# Side-chain swaps in a minibinder against a Desulfuromonadaceae RNA-binding protein

The binder covers a surface formed by two helices, a short stretch of strand and the adjoining loops, where nonpolar side chains lie among charged ones. The target is an RNA-binding protein from Desulfuromonadaceae, possibly a single domain of it, and the binder has 70 residues. All complexes are modeled, and every binding outcome is a prediction drawn from them, not a measurement.

Target sequence: MLVDFYVGNIAFETTEEELQKLFEVAGKVRSIHMITDHQTGQFKGCAYVKMADVKVREVVDTLDGALLGPRKIEVSEARPQKPGPPARPGSGKKPNRPGKRRL

Starting binder: LPPRIRLIRKGRMFLGVKLVREGMSARDAFREAGVSRRRAMEDARRYRPSFRANGVSDREMRAIVRGVPQ

Structure prediction before any mutation:
């Protein structure tokens, strides 16, 4: 049972380890994806955190607004609610399956 | 525990309750969370709807807070 969280307003100097330690307060962390700027490779101050066997409401109630270094972070459920693929279904992976939607 | 991490008031109360539900004594759990007995009594009332929504009954909450010393 995996749940993804979006975390914003993270100070740029924050390390992945620090973010992991914060979320471990609320439960089991499976992975963290620190979002970087495509042009500079610089951390953008937000991340996705994947957690196992947790309740969304409990994690948010525990962690939202926590101070991590000089900033109060924002925590919410991340739902990859990408609209159905309006222009490129399937996002282009693939494999070689006949009849696979073009993505 | 890391010194750069500080939960807000609501988060500290949630942490304390979570630790008790995981088997820690109320004394140790609320010390770890940084919540005094007086604050725990106040926050049990303050956040009652949130705790109910997270499956903590009023009876369970009273038992937890009663175990916090001082």
């Amino acid at each position: 049972m995996l749940v993804d969280f979006y975390v914003g307003n993270i100070a740029f100097e924050t390390t992945e380890e620090e973010l992991q330690k914060l979320f471990e307060v609320a439960g089991k962390v499976r992975s963290i994806h620190m979002i970087t700027d495509h042009q500079t490779g610089q951390f953008k101050g937000c991340a996705y955190v994947k957690m196992a066997d947790v309740k969304v409401r409990e994690v948010v109630d525990t962690l939202d607004g926590a101070l991590l270094g000089p900033r109060k972070i924002e925590v919410s459920e991340a739902r990859p609610q990408k609209p159905g693929p309006p222009a490129r279904p399937g996002s282009g992976k693939k494999p070689n399956r006949p009849g696979k939607r073009r993505l | 525990l890391p010194p750069r991490i500080r939960l807000i008031r609501k988060g500290r109360m949630f942490l304390g309750v979570k630790l008790v539900r995981e088997g820690m004594s109320a004394r140790d759990a609320f010390r770890e969370a940084g919540v005094s007995r007086r604050r725990a009594m106040e926050d049990a009332r303050r956040y009652r709807p949130s705790f109910r929504a997270n499956g903590v009954s009023d009876r369970e909450m009273r038992a937890i807070v009663r175990g916090v010393p001082q």

Each variant is built on the current lead, initially the starting binder, and compared with it. All swaps are in the binder.

## 1. Positions 6, 7 and 14

With Arg6 to Ala, Leu7 to Phe and Phe14 to Met, predicted binding falls sharply. In the current lead, loop residue Arg6 rests against target Leu67 and shares a backbone hydrogen bond with it. Leu7 grazes a largely nonpolar patch, and Phe14, in the first helix, lies on target Asp61 and Thr62. The variant has no reliable placement, and the three effects cannot be separated.

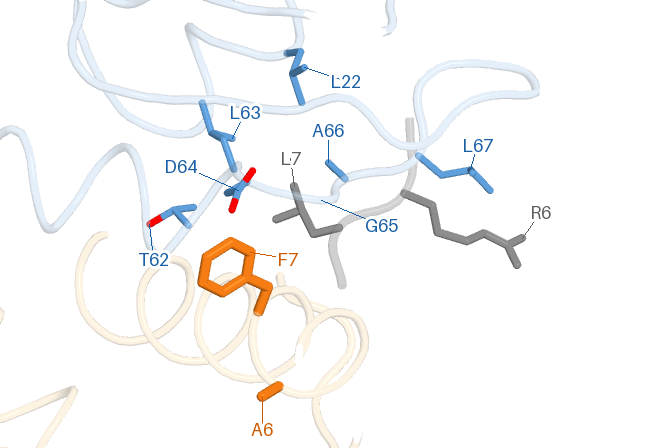
Leu7 to Phe and Arg6 to Ala, overlaid on the earlier pose near target Leu22, Thr62 and Leu67, with old side chains gray, new ones orange and target residues blue. Each close-up shows one of several predicted models, with close polar atoms joined by dashes; only those that persist from model to model count as bonds in the text.

## 2. Position 14

Swapping Phe14 to Tyr is expected to leave an about equally good binder. The ring still covers target Asp61 and Thr62, and both Tyr14 and binder Ser50 now hydrogen bond to Asp61. These bonds may merely replace ones made with water. The swap is not kept.

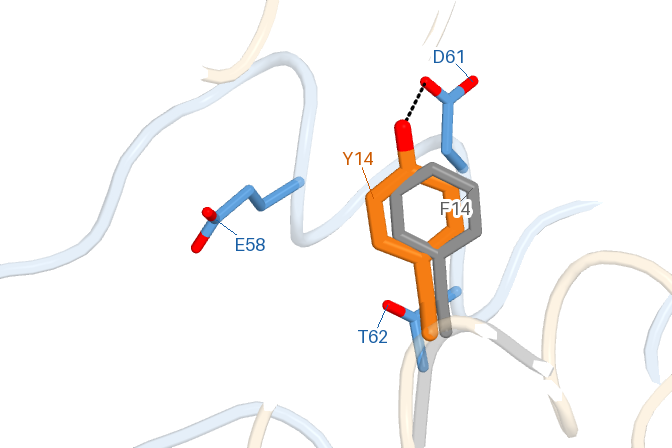
Phe14 to Tyr beside target Glu58, Asp61 and Thr62.

## 3. Position 4

For Arg4 to Lys, computed binding is essentially unchanged. Lysine preserves this loop position's salt bridge to target Glu18 and backbone hydrogen bond to Gly69, though packing against Gly69 is lost, as is that of binder Ile5 against target Leu68. Either positive side chain seems to serve in this setting, and Arg4 stays.

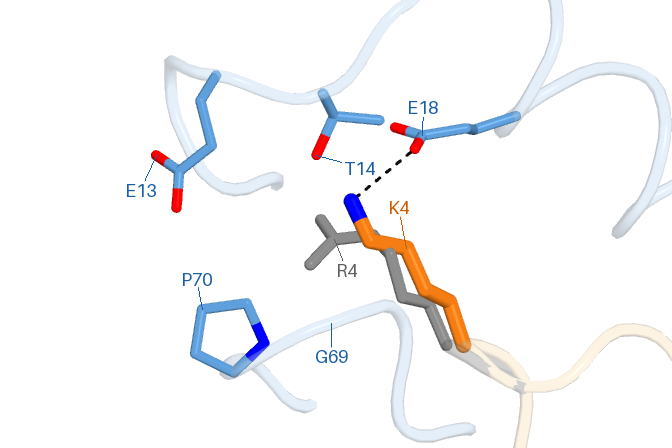
Arg4 to Lys near target Glu18 and Gly69.

## 4. Positions 7, 14 and 15

Leu7 to Phe, Phe14 to Tyr and Leu15 to Gly send predicted binding steeply downward. No dependable complex emerges. Tyr14 is tolerated alone, so suspicion falls on the other two: phenylalanine may crowd position 7, while glycine removes the side chain touching target Val25 and may loosen the first helix.

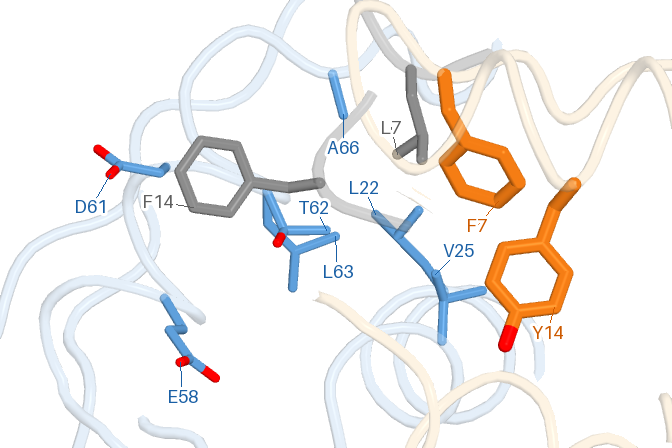
Leu7 to Phe and Phe14 to Tyr near target Leu22, Val25, Asp61 and Thr62.

## 5. Positions 11, 50 and 54

Swapping Gly11 to Ser, Ser50 to His and Asn54 to Arg yields a much weaker binder in the model. Gly11 and Ser50 originally only brush target Asp61, whereas Asn54, in the third helix, hydrogen bonds to Asp61 and the Glu58 backbone. All three replacements are larger and may crowd this area, but the variant's position is too uncertain to tell.

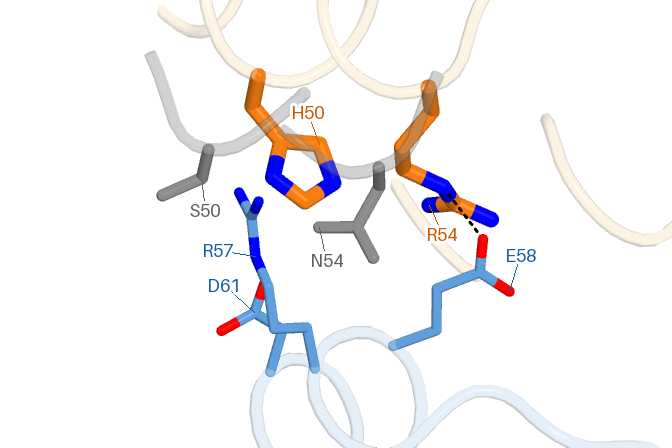
Asn54 to Arg and Ser50 to His near target Arg57, Glu58 and Asp61.

## 6. Position 54

Asn54 to His greatly weakens predicted binding relative to the current lead. Histidine still touches target Arg57 and Glu58 and bonds to Asp61, but the hydrogen bond to the Glu58 backbone disappears, and binder Ala53 stops packing against Arg57. The compact amide apparently reaches both partners in a way the ring cannot.

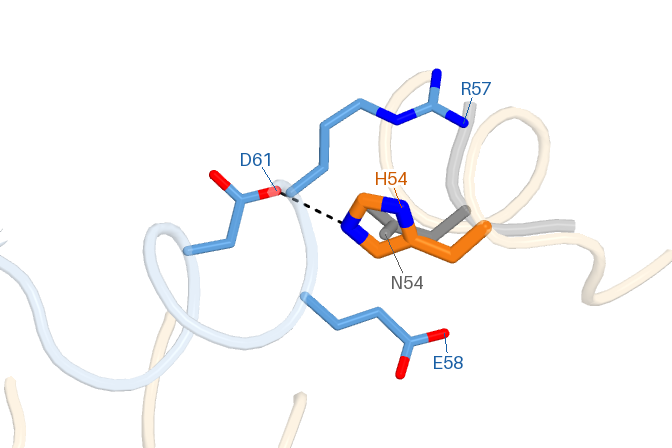
Asn54 to His beside target Arg57, Glu58 and Asp61.

## 7. Positions 4, 14 and 54

With Arg4 to His, Phe14 to Ser and Asn54 to Leu, modeled binding drops far below the current lead. The variant cannot be placed with confidence. Mostly neutral histidine is a poor partner for target Glu18, serine offers Thr62 little surface, and leucine's side chain cannot hydrogen bond. Any of these could contribute.

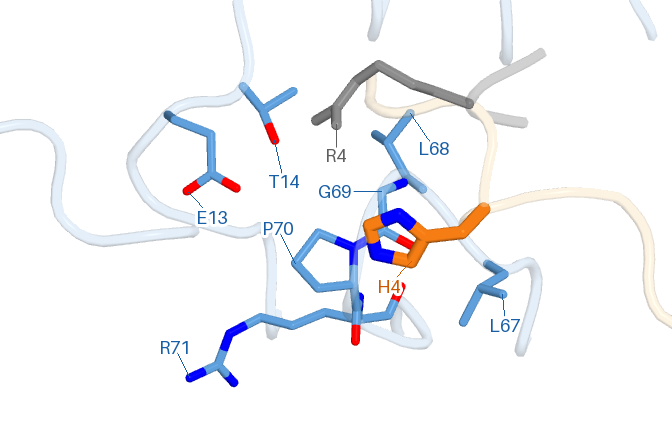
Arg4 to His, overlaid on the earlier pose near target Leu67, Leu68 and Gly69.

## 8. Position 7

Swapping Leu7 to Glu is predicted to leave a far weaker binder. Leucine only lightly touches target Leu22, Val25, Thr62, Leu63 and Ala66, yet no credible pose remains after the swap. A carboxylate is probably costly to bury in such nonpolar surroundings, so light contact need not mean a position is free to vary.

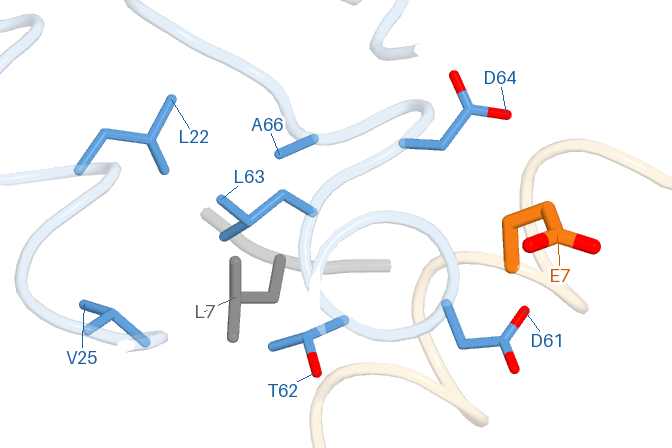
Leu7 to Glu, overlaid on the earlier pose near target Leu22, Val25, Leu63 and Ala66.

## 9. Position 14

For Phe14 to Met, computed binding improves greatly. Methionine retains the contacts with target Asp61 and Thr62 and also reaches Glu58. Its flexible chain plausibly follows the helix surface better than either aromatic ring. This variant becomes the current lead, and it suggests that the loss in variant 1 involves the accompanying swaps.

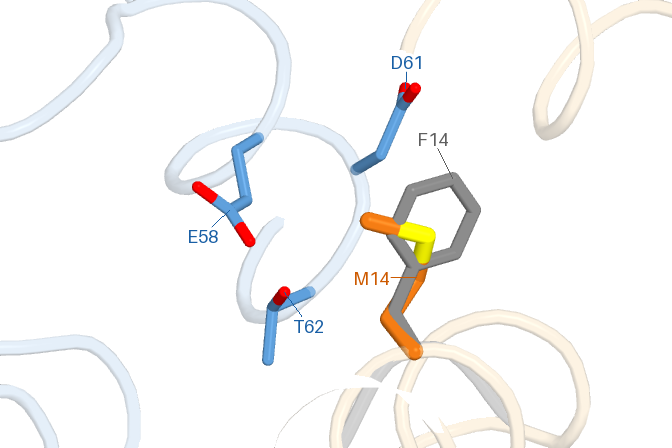
Phe14 to Met against target Glu58, Asp61 and Thr62.

## 10. Position 52

Arg52 to Leu moves predicted binding in neither direction appreciably. Neither side chain at this third-helix position makes lasting contact with the target, consistent with the lack of effect. The swap is not retained here.

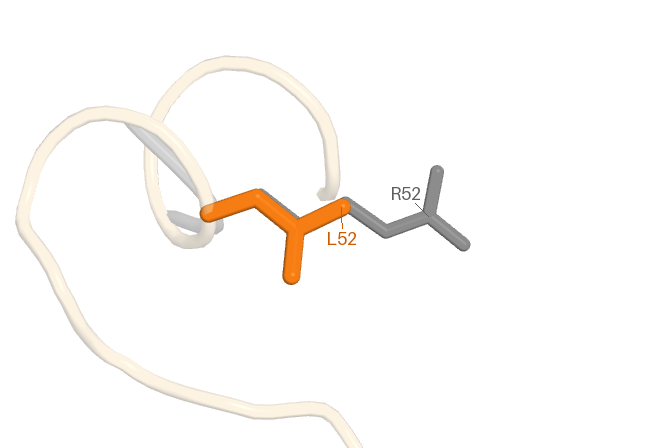
Arg52 to Leu, with no target residue near enough to draw.

## 11. Positions 15, 52 and 65

Swapping Leu15 to Gln, Arg52 to Leu and Val65 to Ile gives a stronger binder in the model. Glutamine touches target Val25 as leucine does, binder positions 52 and 65 (the latter in the fourth helix) have no persistent target contact, and binder Ile5 loses its contact with target Lys21. The contacts do not explain the gain, and no single swap can be credited. All three enter the current lead.

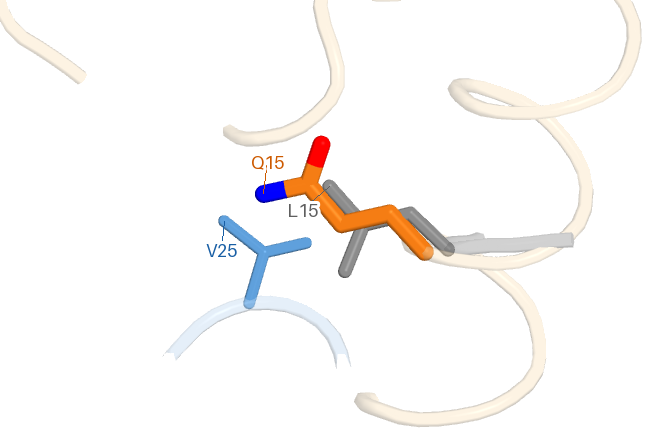
Leu15 to Gln beside target Val25.

## 12. Position 10

Lys10 to Ile leaves predicted binding much weaker than in the current lead. From the first helix, lysine lies against target Asp61 and forms a salt bridge with it. Isoleucine cannot pair with the carboxylate, which likely explains why the variant finds no convincing pose.

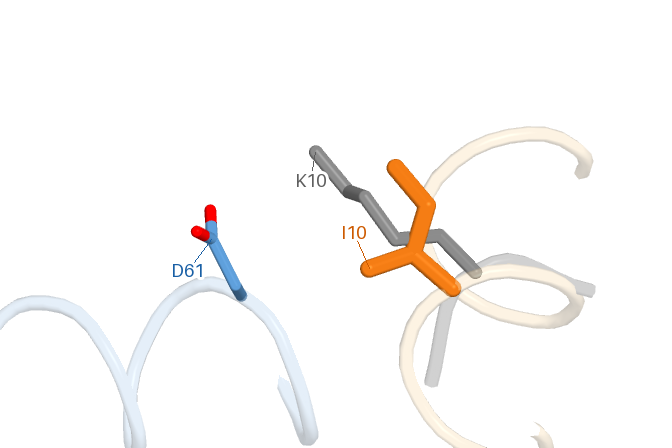
Lys10 to Ile, overlaid on the earlier pose beside target Asp61.

## 13. Positions 4, 11 and 18

With Arg4 to Phe, Gly11 to Asp and Lys18 to Asp, expected binding declines steeply. The complex is poorly defined. Phenylalanine cannot form the salt bridge to target Glu18, Asp11 would put negative charge near target Asp61, and Asp18 may be too short to reach target Ala26 as lysine does. Their shares of the loss are unknown.

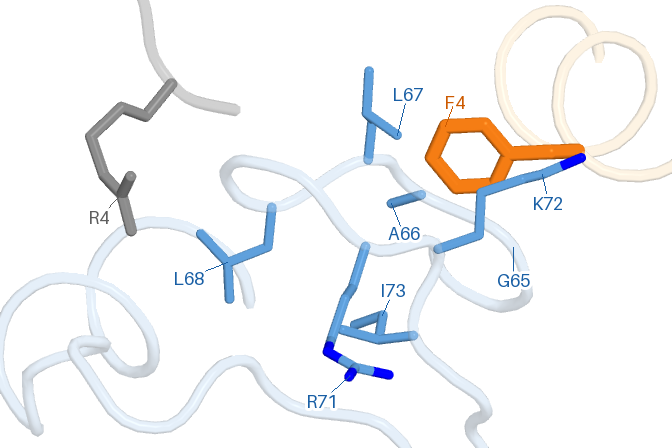
Arg4 to Phe, overlaid on the earlier pose near target Leu67, Leu68 and Arg71.

## 14. Position 4

Swapping Arg4 to Asn is predicted to make a much poorer binder. No trustworthy placement results. Asparagine could in principle keep the backbone bond to target Gly69, but it is short and neutral, which points to the reach and charge needed to pair with Glu18.

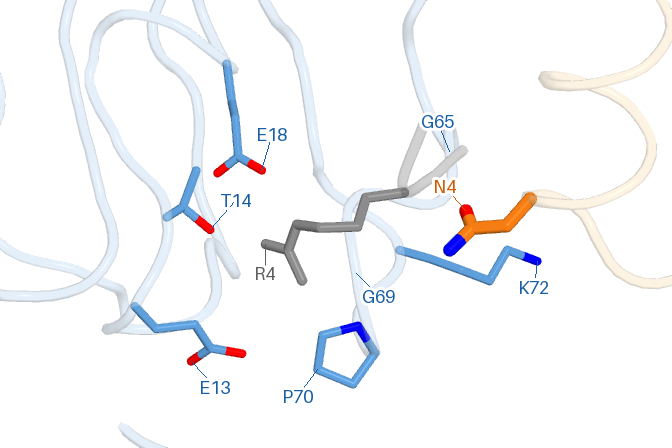
Arg4 to Asn, overlaid on the earlier pose near target Glu18 and Gly69.

## 15. Positions 1, 10 and 18

For Leu1 to Phe, Lys10 to Glu and Lys18 to Met, computed binding is greatly weakened. The model settles on no clear pose. Glu10 would replace a salt bridge with repulsion from target Asp61, a plausible cause given variant 12. Disturbed packing of Leu1 on target Val25, or Lys18 on target Ala26, may also matter.

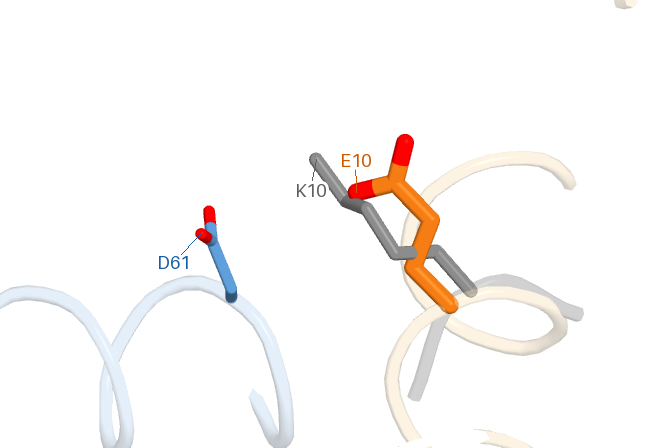
Lys10 to Glu, overlaid on the earlier pose beside target Asp61.

## 16. Position 4

Arg4 to Lys, now made in the updated current lead, lowers predicted binding sharply. The binder shifts, and Lys4 forms a salt bridge with target Glu58 in place of the contacts with Glu18 and Gly69. The same swap is neutral in variant 3, so lysine's adequacy appears to depend on the rest of the binder. Arginine may anchor the loop more reliably.

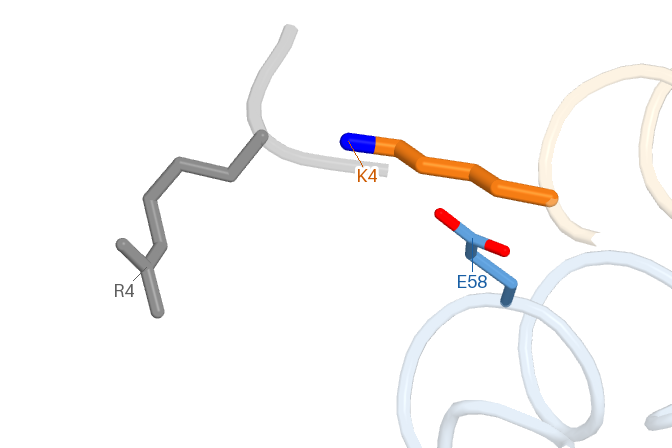
Arg4 to Lys near target Glu58, with the old binder overlaid on the new pose.

## 17. Position 8

Swapping Ile8 to Thr is expected to produce a stronger binder. Both loop side chains rest against target Gly65, so the contacts alone do not account for the gain. Threonine keeps the branched shape but is smaller and more polar, which may suit the exposed backbone around a glycine. The swap joins the current lead.

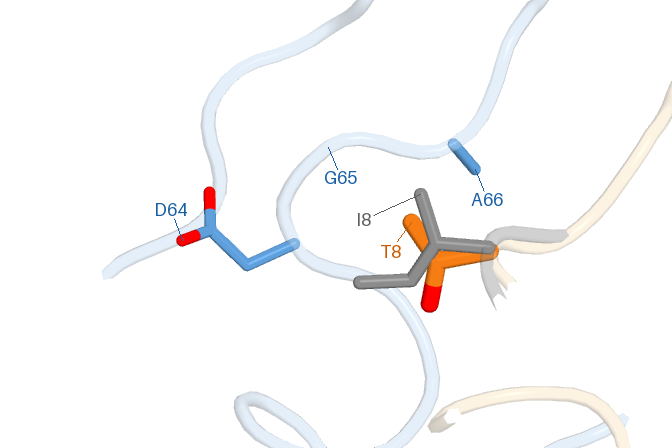
Ile8 to Thr beside target Asp64, Gly65 and Ala66.

## 18. Positions 2, 5 and 53

With Pro2 to Trp, Ile5 to Ser and Ala53 to Trp, modeled binding is far weaker. Trp2 keeps proline's contact with target Lys21, but Ser5 only skims Leu22 and Leu68, against which isoleucine packs, and Trp53 loses alanine's contact with Arg57. Binder Leu1, Arg4 and Arg6 also stop packing against target Val25, Gly69 and Leu67, respectively. The loop seems to loosen, perhaps through losing Ile5, though that swap is not isolated.

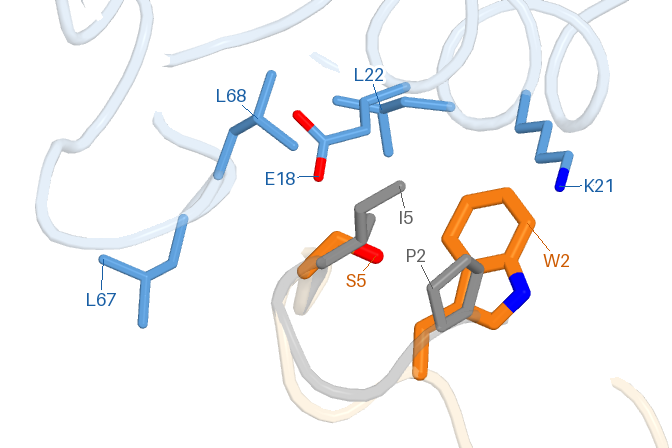
Ile5 to Ser and Pro2 to Trp near target Lys21, Leu22 and Leu68.

## The best design

Variant 17 is the best overall, carrying Ile8 to Thr, Phe14 to Met, Leu15 to Gln, Arg52 to Leu and Val65 to Ile. It is predicted to bind far better than the starting binder, with a confidently modeled interface.

Final binder: LPPRIRLTRKGRMMQGVKLVREGMSARDAFREAGVSRRRAMEDARRYRPSFLANGVSDREMRAIIRGVPQ

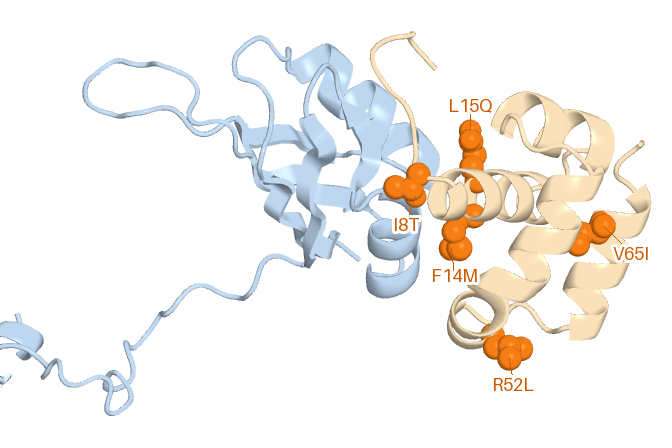
The final complex, with the target pale blue, the binder pale orange and side chains that differ from the start as orange spheres.

## What the target wants from a binder

The predictions favor two positive anchors: arginine at binder position 4 for target Glu18, and lysine at position 10 for target Asp61. The opening loop makes backbone hydrogen bonds to target Leu67 and Gly69 and presents aliphatic side chains, Ile5 and Leu7, to the nonpolar patch around target Leu22. Along the target helix bearing Glu58, Asp61 and Thr62, the models prefer flexible methionine at binder position 14 to an aromatic ring, and asparagine at position 54 to histidine. Threonine is favored over isoleucine at position 8, while binder Gln15, Leu52 and Ile65 are supported only as a group.

The predictions argue against removing either positive charge, relying on lysine at position 4, placing an acid at position 7, or losing the hydrogen bond from Asn54 to the target backbone. Bulk at position 7 and a small polar residue at position 5 also look unfavorable, though both appear only alongside other swaps.